Designing an antibody Fv against a plasmid stabilization protein from Acetobacter orientalis

The target sequence, which may be one domain of the protein: MTLRALYTLKFRPKAADAFNKLDKPKREQLAKKLQQRLLNPRVSSAQLRGDLAGLYKIKMKGIRAVYQVKDDEMILLVLVIDKRENDDVYK

The starting Fv, with its VH and VL domains: VH: QVQLQQSGAELVRPGASVTLSCKASGYDFTSHAMHWVKQTPVHGLEWIGTIHPLLRWEAYNQKFKGKAILTAGKSSSTAYMELRSLTSEDSAVYYCTGMIGRGDYWGQGTLVTVSA VL: DVVMTQTPLSLPVSLGDQASISCRSSQSLVDEDGVTLLHWYLQKPGQSPNLLIYKVSERFSGVPDRFSGSGSGTDFTLKISRVEAEDLGVYFCSQMDPDTMTFGGGTKLEIK

Heavy chain residues carry the prefix H:, light chain residues carry L:, and target residues have no prefix. Numbering runs sequentially along each chain and follows no antibody scheme. All structures and binding outcomes here are computed predictions, and none has been measured in an experiment.

The site includes the target's N-terminal loop (L3 to Y7), the strand that follows it (T8 to F11), and a helical surface running from R27 to L39, with F19 and N20 nearby. In the starting design, CDR-H3 lies along the loop, CDR-H1 meets the strand, and CDR-H2 sits between strand and helix. The light chain faces K32 to L39 and the loop beyond, and also reaches the N-terminal loop. Each candidate is made from the best design so far and compared with it.

1. The changes H:R102Y and H:G103L, both in CDR-H3, are together predicted to impair binding. Beforehand, H:R102 packs against M74 and lies near the like charge of R4, while H:G103 only grazes A5. Tyrosine removes that possible repulsion, but the candidate cannot be placed on the target with confidence, so its contacts are unknown. A rigid ring and a leucine may be too much bulk for this loop, although neither change can be blamed individually. The starting design is kept.

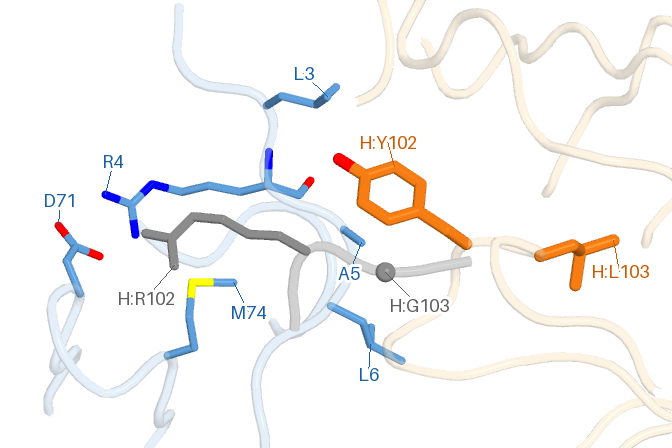
H:R102Y and H:G103L laid onto the earlier pose near R4, A5 and M74, with old side chains in gray, new ones in orange and target residues in blue. Only one of the repeated predictions is pictured each time, with dashes for its possible hydrogen bonds; only those that persist from model to model count as bonds in the text.

2. H:G101V, also in CDR-H3, is predicted to impair binding. The glycine makes a backbone-to-backbone hydrogen bond with L6, and with valine the model finds no reliable arrangement of the complex. Such a bond requires the two main chains to approach closely. A side chain may obstruct that approach, or disfavor a loop shape that glycine adopts easily, so the glycine stays.

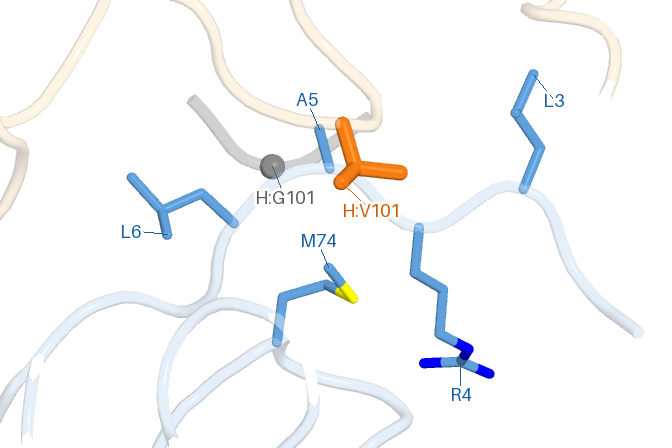
H:G101V superimposed on the earlier pose, beside R4, A5 and L6.

3. With L:V35L in CDR-L1, predicted binding is essentially unchanged. Valine packs against N40, whereas the longer leucine only brushes it, and elsewhere H:M99 loses its packing on A5. The small effect suggests that neither contact contributes much. The change is not carried forward.

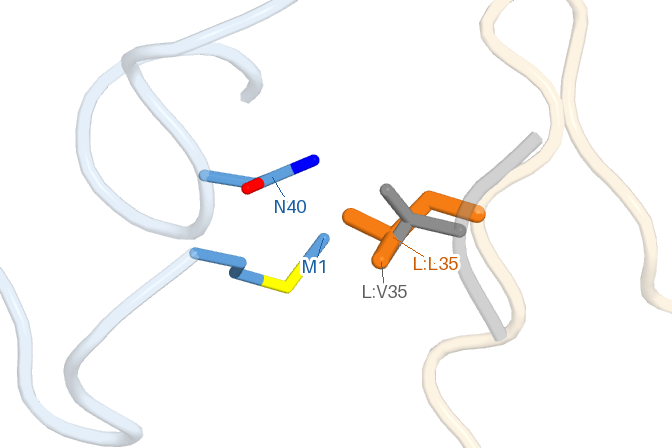
L:V35L with target residues M1 and N40.

4. Combining H:R56Y in CDR-H2 with L:R59L in CDR-L2 is predicted to impair binding. H:R56 hydrogen-bonds to N20 and packs against R27 despite their shared positive charge, while L:R59 has only a glancing contact with L3. The candidate's position on the target is uncertain. Loss of the bond to N20 is a plausible cause, but the light chain change could also contribute, and both arginines are retained.

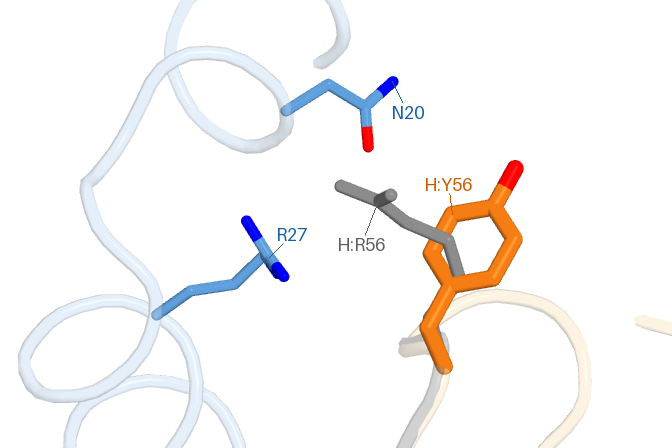
H:R56Y with target residues N20 and R27.

5. The change L:P98Y in CDR-L3 is predicted to impair binding. Proline rests on the helix at K32, Q35 and Q36, and no dependable pose emerges once tyrosine replaces it. Proline both restrains a loop and offers a compact nonpolar surface. Tyrosine probably gives up that restraint while demanding more room than the helix allows, and it is not adopted.

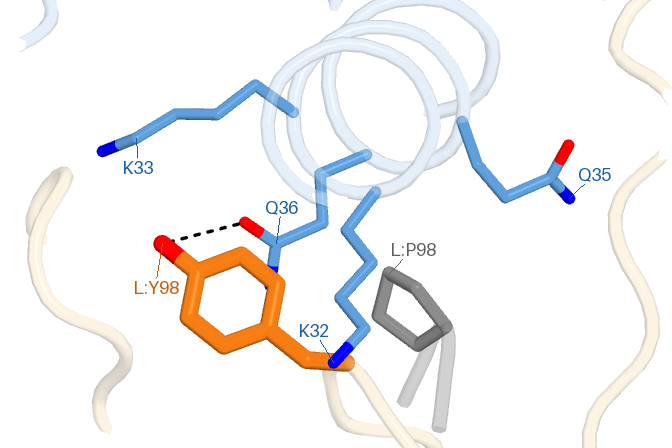
L:P98Y beside K32, K33, Q35 and Q36.

6. H:S31G, in CDR-H1, is predicted to improve binding greatly. Serine bonds to the backbone of L9 through both its main chain and its side chain, and glycine keeps only the main chain bond. Nearby, H:D28 gains packing against T8, while H:M99 loses its contact with A5. Giving up a hydrogen bond need not be costly, since polar groups can bond to water instead. The contacts do not fully explain so large a gain, but glycine may let the loop settle more comfortably against the strand. This candidate becomes the best design so far.

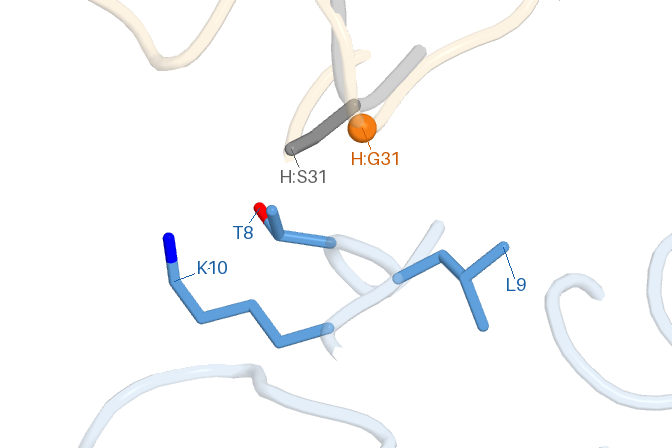
H:S31G alongside T8, L9 and K10.

7. The CDR-H2 change H:H52I is predicted to impair binding severely. Histidine packs against L9 on the strand and Q35 on the helix, but the isoleucine candidate has no trustworthy pose. Greater hydrophobicity is evidently not sufficient here. A flat ring may fit between these residues in a way that a branched side chain cannot, and the change is discarded.

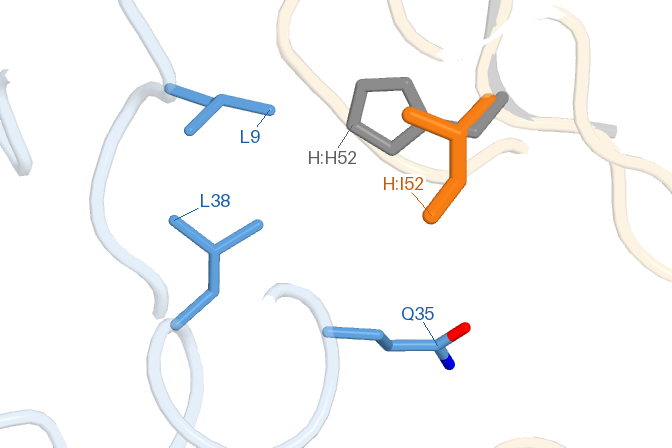
H:H52I with L9, Q35 and L38.

8. Introducing H:L55D in CDR-H2 together with H:G101D in CDR-H3 is predicted to impair binding sharply. H:L55 occupies a largely nonpolar pocket formed by L9, F11, F19, A31 and Q35, and H:G101 makes the backbone bond to L6. With both aspartates, the model cannot settle on a binding position. Burying a carboxylate among nonpolar groups is costly, and candidate 2 already suggests that H:G101 has little tolerance for a side chain. Either change or both could be responsible, and neither is kept.

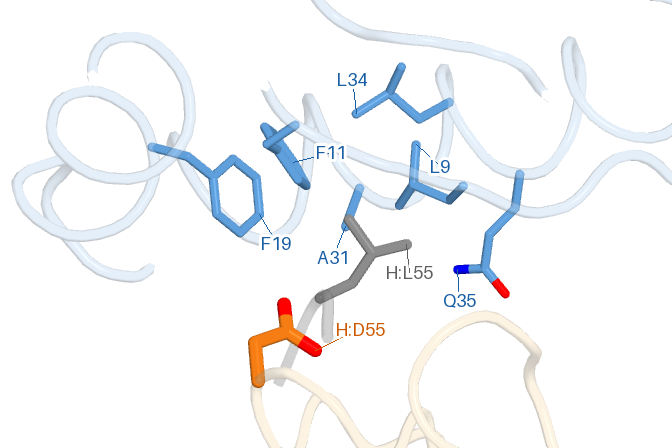
H:L55D laid onto the earlier pose, among L9, F11, F19, A31, L34 and Q35.

9. The CDR-H3 pair H:M99F and H:R102A is predicted to impair binding. Phenylalanine packs on L6, as methionine does. In the best design so far, H:R102 hydrogen-bonds to the backbone of L3 and packs on A5, whereas alanine hardly reaches either. The lost arginine contacts offer the more visible explanation, although a poorer fit of the phenylalanine cannot be excluded. Both changes are dropped.

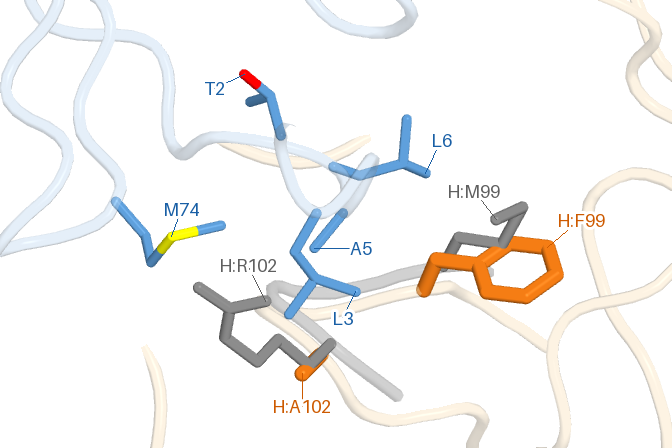
H:M99F and H:R102A near L3, A5, L6 and M74.

10. Making H:R102D in CDR-H3 and L:E32D in CDR-L1 is predicted to impair binding. At H:102, aspartate loses the bond to L3 and the packing on A5, and only skims those residues and M74. At L:32, glutamate forms a salt bridge with K33, but aspartate, shorter by a methylene group, holds no stable contact. An acid near a basic surface apparently also needs enough reach. The two effects cannot be separated, and the longer side chains remain.

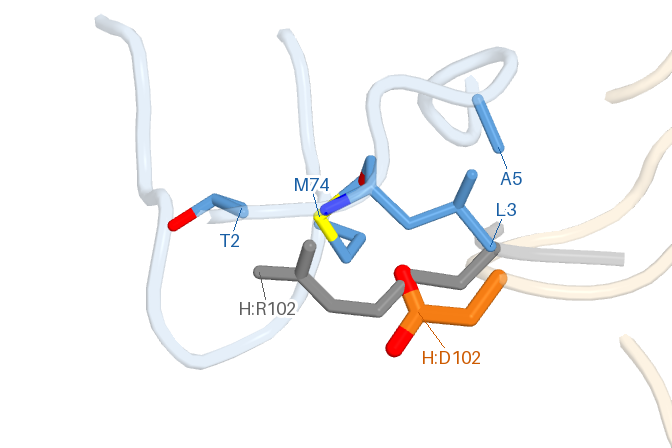
H:R102D near L3, A5 and M74.

11. H:I100E, in CDR-H3, is predicted to impair binding. Isoleucine and glutamate both make only marginal contact with L6, so the contacts do not account for the result. Isoleucine may help support the loop, or a charge may be unwelcome beside this nonpolar residue. The best design so far is unchanged.

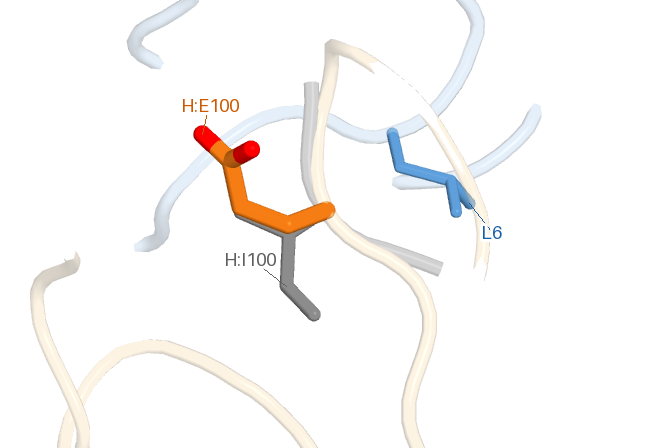
H:I100E next to L6.

12. Back in CDR-H2, H:L55F is predicted to impair binding greatly. Leucine fits against L9, F11, F19, A31 and Q35, while phenylalanine leaves the pose in doubt. Because this change stands alone and preserves nonpolar character, it points to size and shape: the pocket probably cannot accommodate the larger, rigid ring. Leucine is retained.

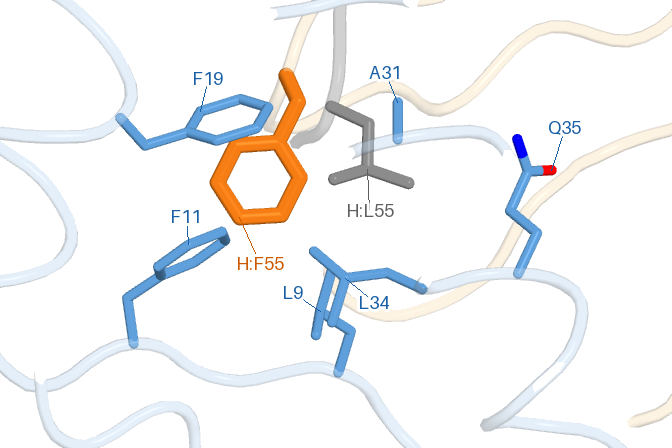
H:L55F superimposed on the earlier pose, among L9, F11, F19, A31, L34 and Q35.

13. Together, L:D31N in CDR-L1 and L:F60L in CDR-L2 are predicted to improve binding. Neither aspartate nor asparagine at L:31 has a persistent target contact. Phenylalanine at L:60 has none either, and leucine just grazes R4. Elsewhere, L:L37 stops packing on L39. These contacts do not explain the gain, which may arise indirectly through loop shape or local charge and cannot be assigned to either change. Both are carried forward in the new best design so far.

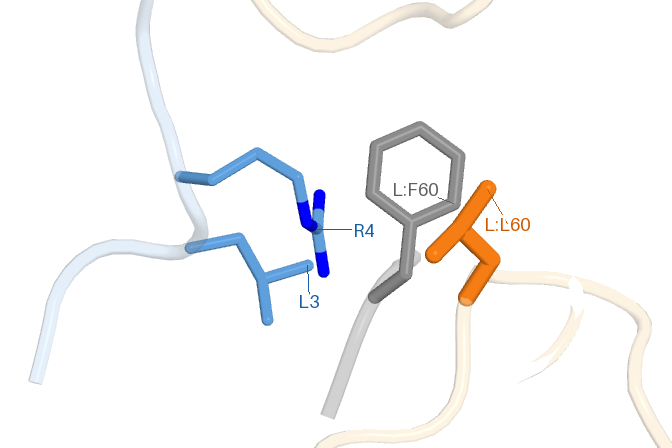
L:F60L near L3 and R4.

14. H:H52F in CDR-H2 and H:M99I in CDR-H3 are jointly predicted to improve binding. Phenylalanine preserves the histidine's packing on L9 and Q35 and extends it to L38. Isoleucine packs on L6 as methionine does, and H:R56 gains a hydrogen bond to the backbone of N20. A larger, less polar ring plausibly fills the space between strand and helix better, which fits the result for candidate 7, but its share of the gain is not isolated. The candidate, with both changes, becomes the best design so far.

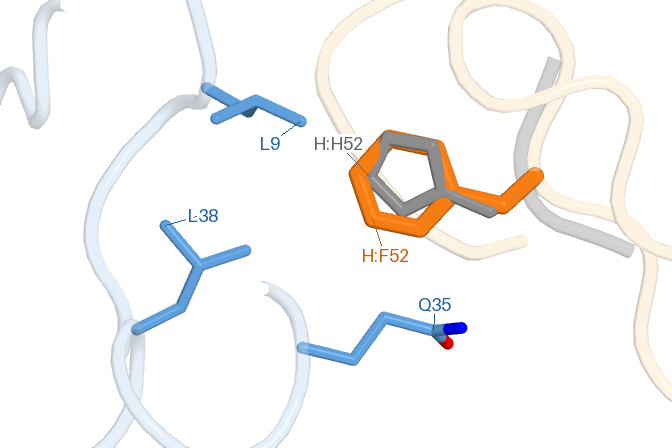
H:H52F with L9, Q35 and L38.

15. At the same CDR-H2 position, H:F52S is predicted to impair binding severely. Phenylalanine spans L9, Q35 and L38, and with serine the complex can no longer be modelled confidently. A small polar side chain would leave much of that space empty. Taken together, histidine, isoleucine, phenylalanine and serine suggest a preference for an aromatic ring, and phenylalanine stays.

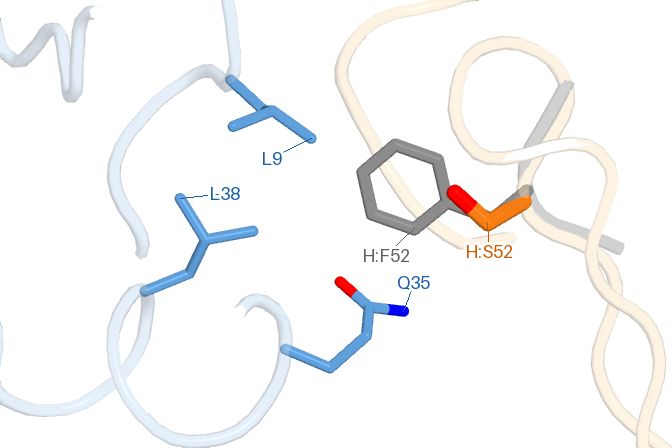
H:F52S with L9, Q35 and L38.

16. The CDR-H1 change H:A33W is predicted to impair binding greatly. Alanine scarcely touches Q35, whereas tryptophan hydrogen-bonds to it and packs against Q35, L38 and L39. Meanwhile, the framework residue L:Y54 loses its packing on A5 and L39 and shifts onto L6. The large ring may wedge against the helix and disturb the fit elsewhere, showing that added contacts at one position can accompany a poorer interface overall. The change is not kept.

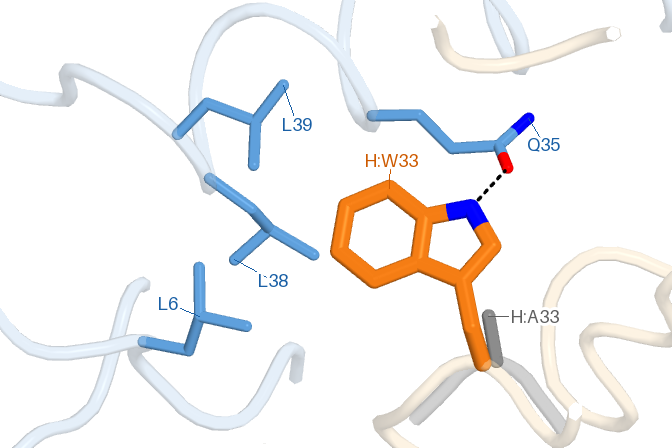
H:A33W with L6, Q35, L38 and L39.

The best design overall is candidate 14, which carries H:S31G, H:H52F, H:M99I, L:D31N and L:F60L. Its interface is modelled with confidence, and it is predicted to bind far better than the starting design.

Its sequence is: VH: QVQLQQSGAELVRPGASVTLSCKASGYDFTGHAMHWVKQTPVHGLEWIGTIFPLLRWEAYNQKFKGKAILTAGKSSSTAYMELRSLTSEDSAVYYCTGIIGRGDYWGQGTLVTVSA VL: DVVMTQTPLSLPVSLGDQASISCRSSQSLVNEDGVTLLHWYLQKPGQSPNLLIYKVSERLSGVPDRFSGSGSGTDFTLKISRVEAEDLGVYFCSQMDPDTMTFGGGTKLEIK

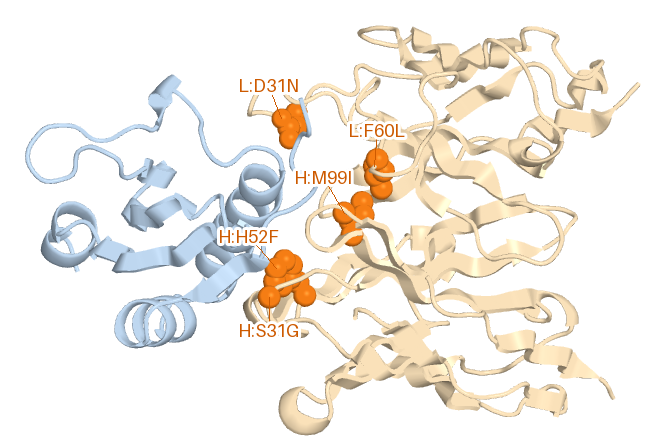
The whole final complex, with the target in pale blue, the binder in pale orange and side chains that differ from the start as orange spheres.

Against this target, the predictions favor closely fitted side chains between the strand and the helix: an aromatic ring at H:52 against L9, Q35 and L38, and leucine at H:55 in the pocket lined by L9, F11, F19 and A31. H:L54 and H:W57 add packing around them, though neither was varied. Where the binder pairs with the target's backbone, glycine is favored, at H:31 opposite L9 and at H:101 opposite L6. Nonpolar residues suit H:99 and H:100 beside L6, and compact residues suit H:33 and L:98 against the helix.

Around this core, the favored design pairs acids with basic target residues: H:D28 with K10, L:D99 with K32, L:E32 with K33 and L:D33 with R37. It also keeps H:R56 by N20 and H:R102 along the N-terminal loop despite the like charges nearby, although the evidence for these arginines and for the glutamate's length comes only from paired changes. The predictions argue against large rings at H:33, H:55 and L:98, a small or branched residue at H:52, a side chain at H:101, and new acids beside L6 or in the nonpolar pocket.